The target was the LTD domain of human Lamin-B2.

Target sequence: FHLAQQASASGSVSIEEIDLEGKFVQLKNNSDKDQSLGNWRIKRQVLEGEEIAYKFTPKYILRAGQMVTVWAAGAGVAHSPPSTLVWKGQSSWGTGESFRTVLVNADGEEVAMRTVKK

Starting nanobody, numbered sequentially along the chain: QVQLVESGGGLVQAGGSLRLSCAASRYILGIANTAWFRRAPGKEREFVAAITYYRGKTYYADSVKGRFTISRDHAKNTVSLQMNSLRPEDTAVYYCAIRQRVHFSSRAEDYDYWGQGTRVTVSA

Predicted starting complex, target first:
Amino acid sequence: FHLAQQASASGSVSIEEIDLEGKFVQLKNNSDKDQSLGNWRIKRQVLEGEEIAYKFTPKYILRAGQMVTVWAAGAGVAHSPPSTLVWKGQSSWGTGESFRTVLVNADGEEVAMRTVKK
Amino acid sequence: QVQLVESGGGLVQAGGSLRLSCAASRYILGIANTAWFRRAPGKEREFVAAITYYRGKTYYADSVKGRFTISRDHAKNTVSLQMNSLRPEDTAVYYCAIRQRVHFSSRAEDYDYWGQGTRVTVSA
Repeated sequence: FHLAQQASASGSVSIEEIDLEGKFVQLKNNSDKDQSLGNWRIKRQVLEGEEIAYKFTPKYILRAGQMVTVWAAGAGVAHSPPSTLVWKGQSSWGTGESFRTVLVNADGEEVAMRTVKK
Repeated sequence: QVQLVESGGGLVQAGGSLRLSCAASRYILGIANTAWFRRAPGKEREFVAAITYYRGKTYYADSVKGRFTISRDHAKNTVSLQMNSLRPEDTAVYYCAIRQRVHFSSRAEDYDYWGQGTRVTVSA
């Protein structure tokens, strides 16, 4: 029994790793140039449930080649920018049989995604 | 750029102990997985031990279990490898390496940053 995952990215930033128990989402800047993620969002939907969205602060920059991990508050991880961010007030990213995670830029365009079907 | 500096290597008799240390920028060792690998003369790099950022889980190669202990000092942003009951076959250059993905890996190819290494020689 194996999970099926599909992922894509149209720009330099990908959804690199997600936690199947809903503890985190990790992004990677795959380019040699810094990328502003100011006002970008990570959206998550489990099955046909309500969509949740984490919003990066207006000045956040993901440096060239680096990763950032956005933890749900329930994971018990301390907030430590720039690489470790905690989504306060959100206990879990959610989990289930099927879920979709999407990176949306400041203009509202979907620029990366990762889906899981258990 | 991440810079990793190993220290604590040296010459020791079989049965002895050494403590290796890995220091890096404050943004990485406390927020990424850290591992020790080693390369003996004429051999490929092999996994020795790792400690994960998330929940501090530790992993060891079978050849070192019970003799080596990996630990992290959050205040100093360092990772250490306590090596006890050393054997001549532990002779190698020991490397500290960083993996930014959250989940553990014992494969050298899965590590993003590497130190220059510190030599350990265990005499019979």

Every structure and binding outcome described here was predicted by computation, and none was measured.

## Candidate 1: Tyr53→Ala/His103→Arg

The binder swaps Tyr53→Ala/His103→Arg, in CDR2 and CDR3, came out about level with the starting design in the prediction. Neither molecule could be placed reliably on the target, so there were no contacts to compare. The starting design remained the reference, the best design so far and the basis for the next candidate.

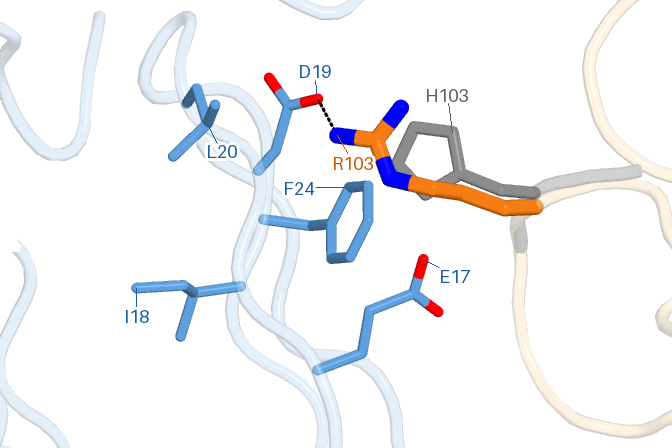
His103→Arg near target Glu17, Asp19 and Phe24, with the old side chain in gray, the new one in orange and target residues in blue. Here and below, any dashes link polar atoms that lie close in one sampled model; the text goes by what most predictions agree on, which may be fewer bonds.

## Candidate 2: Ile31→Thr

With Ile31→Thr in CDR1, the binder came out far ahead in the prediction and became the reference. It now adopted a defined pose, in which Thr31 hydrogen-bonded to target Ser83 and rested against target Thr84. Threonine keeps the branched shape of isoleucine but is smaller and carries a hydroxyl, which probably suited these polar neighbours better than pure hydrocarbon.

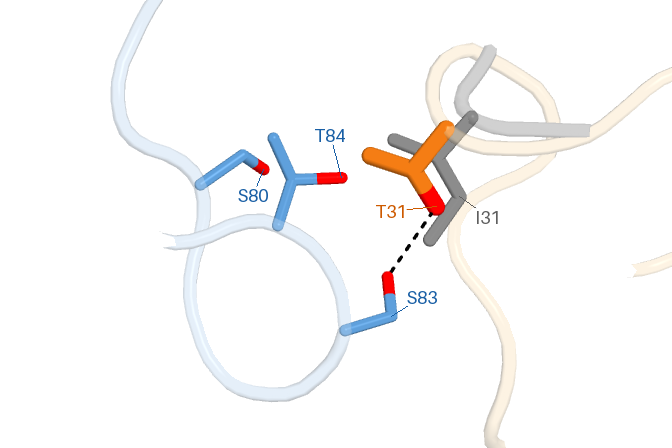
Ile31→Thr beside target Ser80, Ser83 and Thr84.

## Candidate 3: Tyr53→Phe/His103→Trp

Tyr53→Phe/His103→Trp finished roughly even with the reference and was not kept. Phe53 lay against target Trp71, Val77 and Thr84 as tyrosine had, suggesting that the hydroxyl was dispensable. Trp103 exchanged histidine's hydrogen bond and packing with target Glu17 for contact with target Lys23 and Phe24, perhaps an even trade.

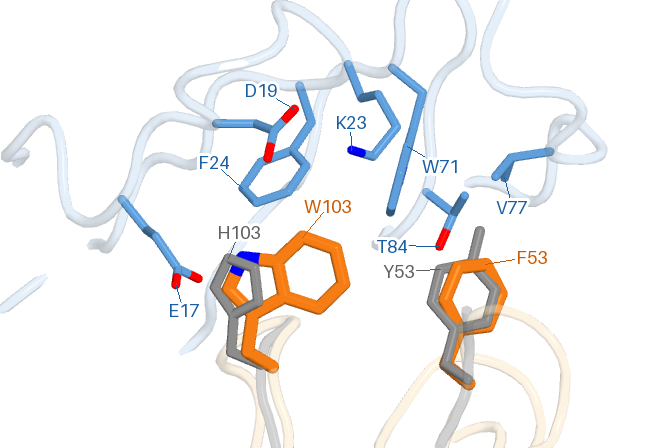
Tyr53→Phe/His103→Trp among target Glu17, Lys23, Phe24, Trp71, Val77 and Thr84.

## Candidate 4: His103→Arg

On its own, His103→Arg came out far behind in the prediction. Arg103 stayed against target Glu17, with a backbone hydrogen bond replacing histidine's bond. Elsewhere, binder Gln100 lost contacts with target Gly65 and Gln66, binder Tyr53 left target Thr84, and binder Arg55 approached the like charge of target Lys23. These wider changes may have outweighed a new hydrogen bond from binder Gln1 to target Gln66.

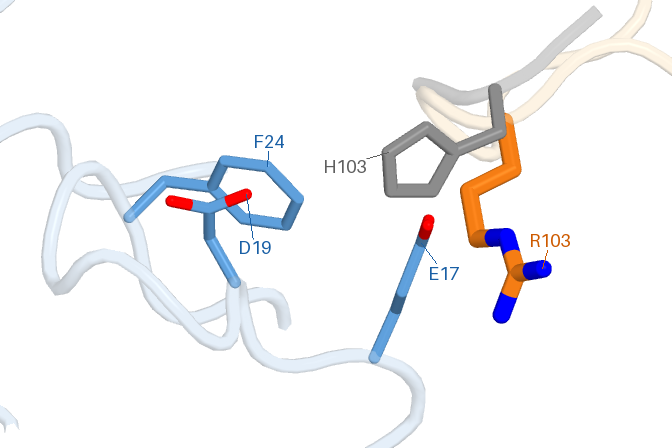
His103→Arg with target Glu17, Asp19 and Phe24.

## Candidate 5: Tyr53→Ile/His103→Arg

The prediction put Tyr53→Ile/His103→Arg behind the reference. Ile53 only grazed target Trp71 and Thr84 and no longer reached Val77, although binder Tyr54 gained contact with target Ala75. Arg103 again made a backbone hydrogen bond to target Glu17. The setback was smaller than with arginine alone, so the thinner packing at binder position 53 was not evidently to blame.

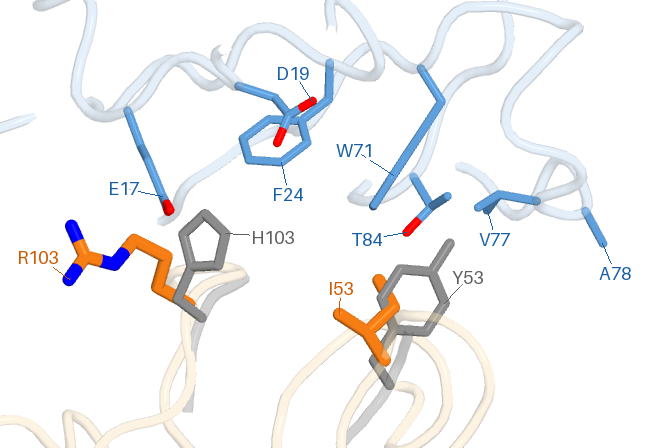
Tyr53→Ile/His103→Arg with target Glu17, Trp71, Val77 and Thr84.

## Candidate 6: Thr31→Tyr

Thr31→Tyr left the binder far behind in the prediction. Threonine had engaged target Ser83 and Thr84, whereas the tyrosine variant had no dependable placement. Tyrosine also offers a hydroxyl, but at the end of a large, rigid ring that probably could not fit this polar site.

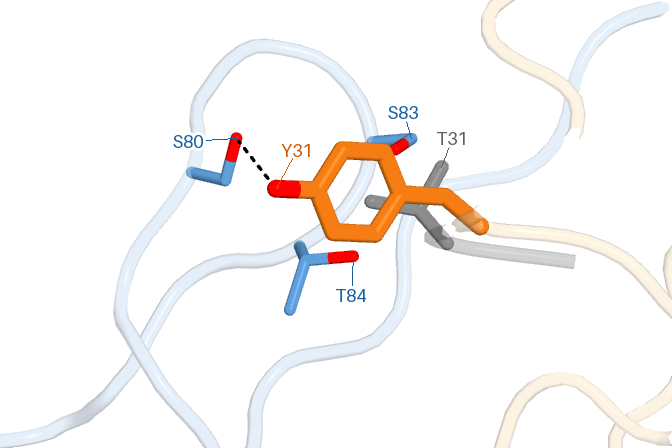
Thr31→Tyr beside target Ser80, Ser83 and Thr84.

## Candidate 7: Tyr53→Trp

The CDR2 swap Tyr53→Trp came out far behind the reference. Tryptophan met the same target residues as tyrosine: Trp71, Val77 and Thr84. However, binder Tyr54 lost its contact with target Lys23, and binder Arg55 drew close to that positive charge. The larger ring may have displaced its neighbours, at a cost that a new contact between binder His103 and target Phe24 did not repay.

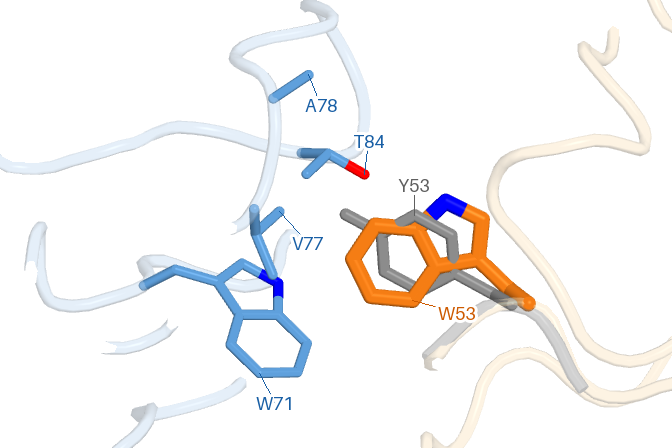
Tyr53→Trp with target Trp71, Val77, Ala78 and Thr84.

## Candidate 8: Thr31→Gln/Tyr53→Gln

Thr31→Gln/Tyr53→Gln came out slightly ahead in the prediction, and both swaps entered the reference. Gln31 gave up threonine's contact with target Thr84 but hydrogen-bonded to the target backbone at Ser80, Pro81 and Ser83, and to both serine side chains. Gln53 merely brushed target Thr69 and Trp71, losing the aromatic packing.

Binder Tyr27 also gained contact with target Gln66, binder Tyr54 bonded to the backbone of target Ala75, and binder His103 reached target Phe24. The small gain could not be assigned to either swap alone.

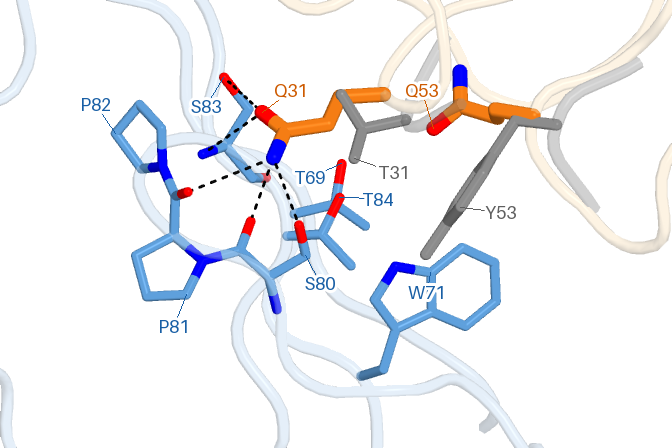
Thr31→Gln/Tyr53→Gln with target Thr69, Trp71 and the stretch from Ser80 to Thr84.

## Candidate 9: Gln100→Arg/His103→Tyr

The CDR3 pair Gln100→Arg/His103→Tyr fell far behind in the prediction, and its pose became uncertain. Binder Gln100 had hydrogen-bonded to target Gln26, Gly65 and Met67 through backbone groups and nestled against Gln66 and Met67, while binder His103 had engaged target Glu17 and Phe24. A longer, charged arginine might have broken the glutamine's network, but the two swaps were not tested separately.

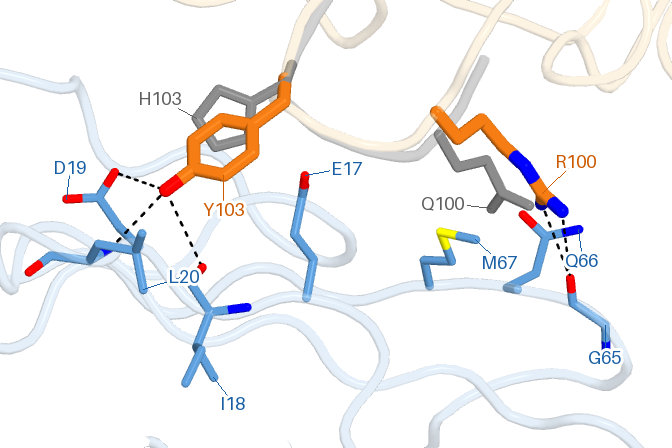
Gln100→Arg/His103→Tyr with target Glu17, Gly65, Gln66 and Met67.

## Candidate 10: Gln31→Ser

With Gln31→Ser, the binder came out far ahead in the prediction, giving a reference that carried Ser31 and Gln53. Serine stayed against target Ser83 and replaced glutamine's web of hydrogen bonds with a bond to target Thr84. A short polar side chain may have fitted with less strain and had less flexibility to lose, though the contacts alone did not explain the size of the gain.

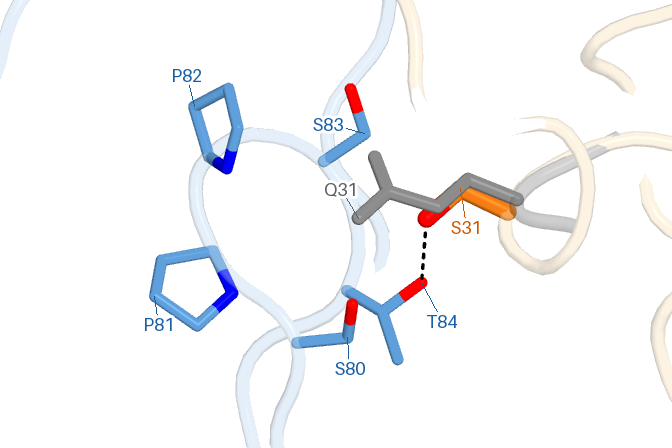
Gln31→Ser beside the target stretch from Ser80 to Thr84.

## Candidate 11: Tyr54→Glu/Arg101→Tyr

Tyr54→Glu/Arg101→Tyr, spanning CDR2 and CDR3, ended far behind the reference, with no trustworthy pose. Binder Tyr54 had covered target Lys23, Trp71 and Val77. Binder Arg101 had formed a salt bridge with target Glu16 while lying along Glu17 and Met67. Losing either the aromatic surface or the complementary charge could have caused the fall.

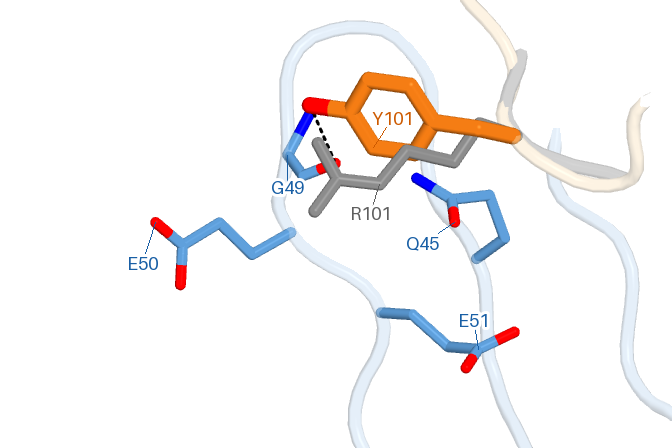
Arg101→Tyr, with the old binder laid onto the new pose, near target Gln45, Gly49, Glu50 and Glu51.

## Candidate 12: Tyr113→Thr

In CDR3, Tyr113→Thr came out behind in the prediction. Tyrosine had only skimmed target Ala64, Gly65 and Gln66, and threonine made no lasting contact. Binder Gln100 switched a hydrogen bond from target Gly65 to Gln66, while binder Tyr27 and Ser31 lost their packing against target Gln66 and Ser83, respectively. The ring may therefore have helped position other binder residues.

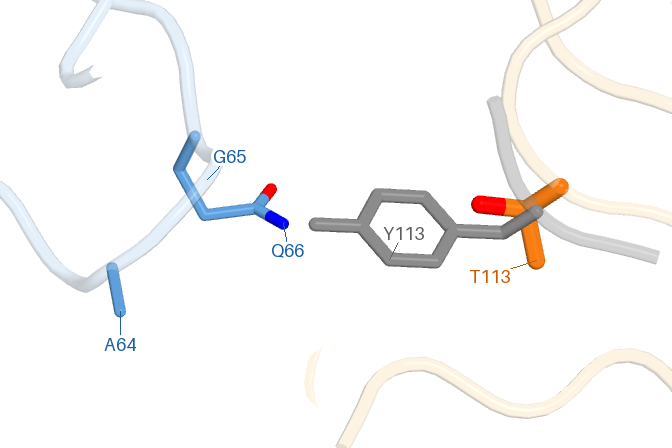
Tyr113→Thr near target Ala64, Gly65 and Gln66.

## Candidate 13: Arg26→Thr

The binder's CDR1 swap Arg26→Thr slipped slightly behind the reference. Arginine's glancing contact with target Gln66 disappeared, and binder Ser31 no longer leaned on target Ser83. Binder Arg55 gained a hydrogen bond to the backbone of target Ala75, but binder Arg101 neared the like charge of target Arg114. The small cost seemed consistent with a position at the rim.

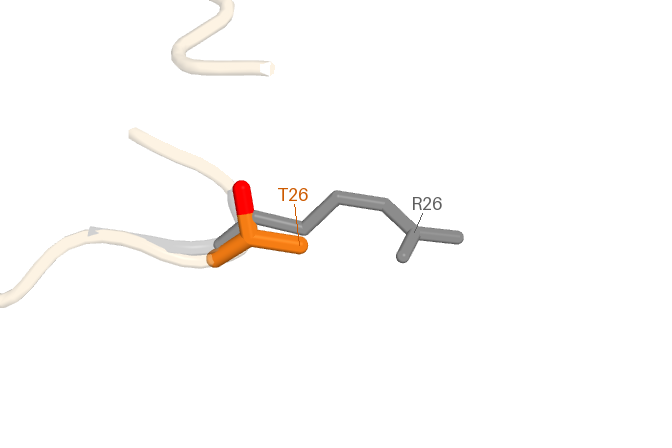
Arg26→Thr, with no target residue close enough to be drawn.

## Candidate 14: Tyr27→Gln/Val102→Tyr

The prediction placed Tyr27→Gln/Val102→Tyr far behind and yielded no convincing pose. In CDR1, Tyr27 had rested on target Gln66. In CDR3, Val102 had sat against target Phe24 and Trp71 and made a backbone hydrogen bond to Glu17. Tyrosine may have been too bulky for valine's place, although removing the CDR1 ring could also have accounted for the result.

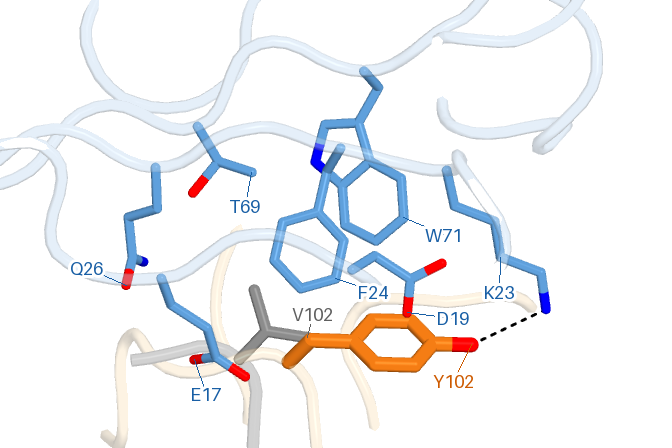
Val102→Tyr among target Glu17, Phe24, Gln26, Thr69 and Trp71.

## Candidate 15: Gln53→Ala/His103→Arg

Gln53→Ala/His103→Arg came out about level in the prediction and was not adopted. Ala53 shed glutamine's faint contacts with target Thr69 and Trp71. Arg103 added a salt bridge and a backbone hydrogen bond to target Glu17, which histidine had simply lain against, while binder Ser31 lost its packing with target Ser83. Given its heavy cost in candidate 4, arginine's effect apparently depended on the residues at binder positions 31 and 53.

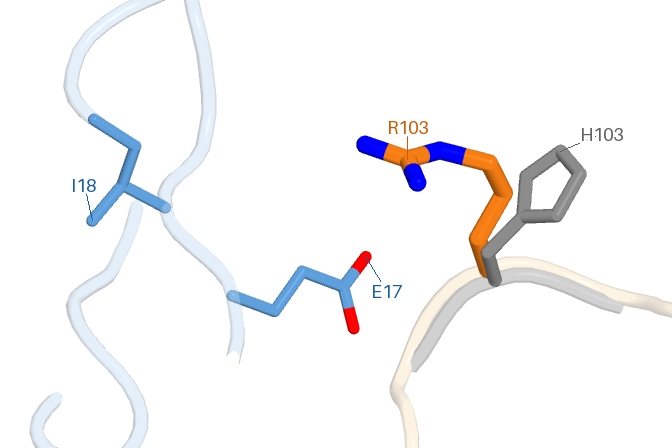
His103→Arg beside target Glu17 and Ile18.

## Candidate 16: Tyr54→Asp

Tyr54→Asp sent the binder far behind in the prediction, leaving it without a settled pose. A short, charged aspartate probably could not replace the ring's packing across target Lys23, Trp71 and Val77, even with the lysine as a possible partner. The result agreed with candidate 11, and here the loss belonged to binder position 54 alone.

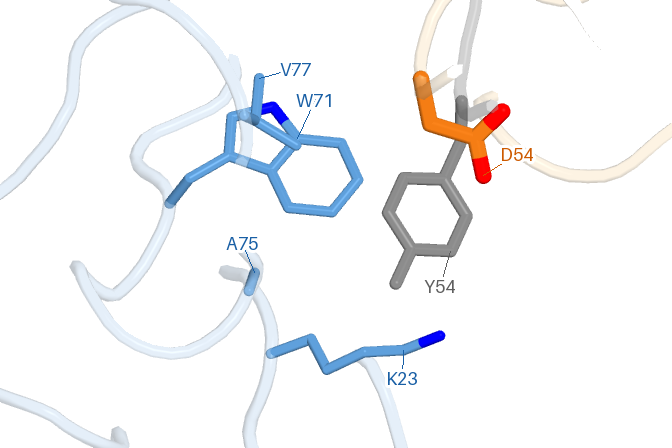
Tyr54→Asp with target Lys23, Trp71, Ala75 and Val77.

## Candidate 17: His103→Ala

His103→Ala finished on a par with the reference, which stayed unchanged. Alanine made a backbone hydrogen bond to target Glu17 in place of histidine's packing, and binder Arg101 lost its salt bridge with target Glu16. Neither the histidine ring nor that charge pair appeared essential in this setting.

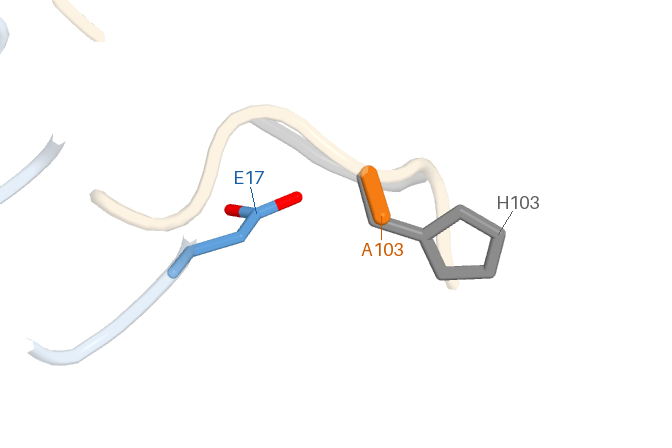
His103→Ala beside target Glu17.

## Candidate 18: Tyr27→Asn

With Tyr27→Asn, the binder came out far behind in the prediction. Asparagine did not maintain the ring's contact with target Gln66. Binder Gln100 also lost contacts with target Gly65 and Gln66, binder Ser31 lifted off target Ser83, and binder Arg26 approached the like charge of target Arg63. New contacts from binder Gln1 and Arg55 to target Ala64 and Ala75, respectively, did not compensate. The tyrosine probably steadied this whole edge of the interface.

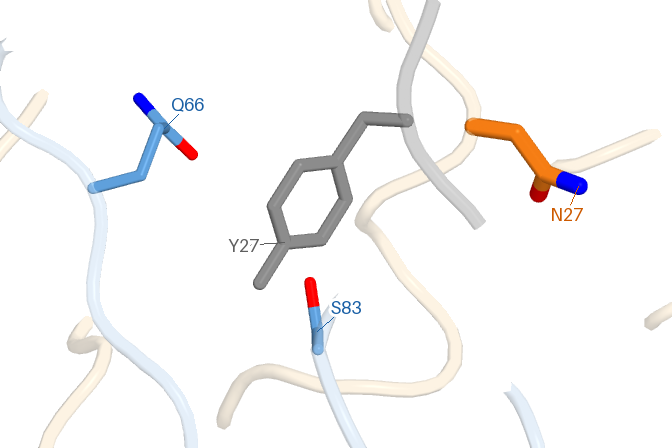
Tyr27→Asn with target Gln66 and Ser83.

## What the predictions favored

The best design was candidate 10, which differed from the start by Ile31→Ser/Tyr53→Gln. It came out far ahead of the starting nanobody, with a confidently predicted interface.

Final sequence: QVQLVESGGGLVQAGGSLRLSCAASRYILGSANTAWFRRAPGKEREFVAAITQYRGKTYYADSVKGRFTISRDHAKNTVSLQMNSLRPEDTAVYYCAIRQRVHFSSRAEDYDYWGQGTRVTVSA

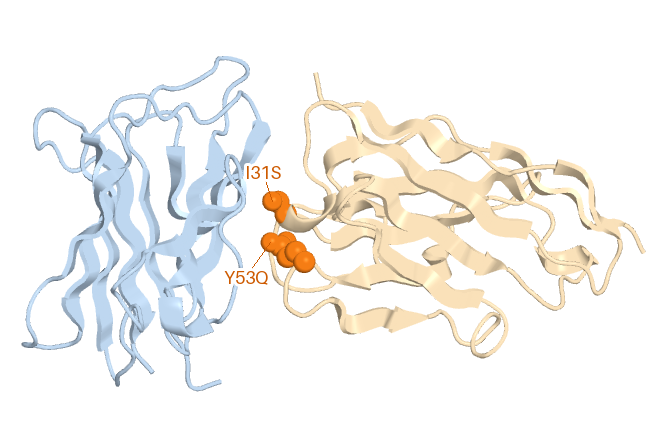
The final complex, with the target in pale blue, the binder in pale orange and the side chains changed by Ile31→Ser/Tyr53→Gln as orange spheres.

The clearest predicted preference was for a small hydrogen-bonding side chain at binder position 31, facing target Ser83 and Thr84. Serine did best, threonine and glutamine also supported a defined pose, and isoleucine and tyrosine did not. The predictions also favored keeping the aromatic rings of binder Tyr27, against target Gln66, and binder Tyr54, across target Lys23, Trp71 and Val77. Amides at the former and acids at the latter were choices to avoid.

In CDR3, the favored design presented the neutral amide of Gln100 to target Gly65 through Met67, the long, positive Arg101 to target Glu16 and Glu17, and the compact, hydrophobic Val102 to target Phe24 and Trp71. Each was changed only alongside another swap, so its individual requirements remained uncertain. Binder Tyr113 and, less strongly, Arg26 were worth retaining despite their faint contacts.

Binder positions 53 and 103 were more permissive, and both accepted alanine, although tryptophan at 53 and arginine at 103 were costly as single swaps. Designs that brought a binder arginine close to a positive target residue also came out behind. Overall, the predictions favored a compact polar fit in CDR1 and intact neighbouring contacts over simply adding hydrogen bonds or salt bridges.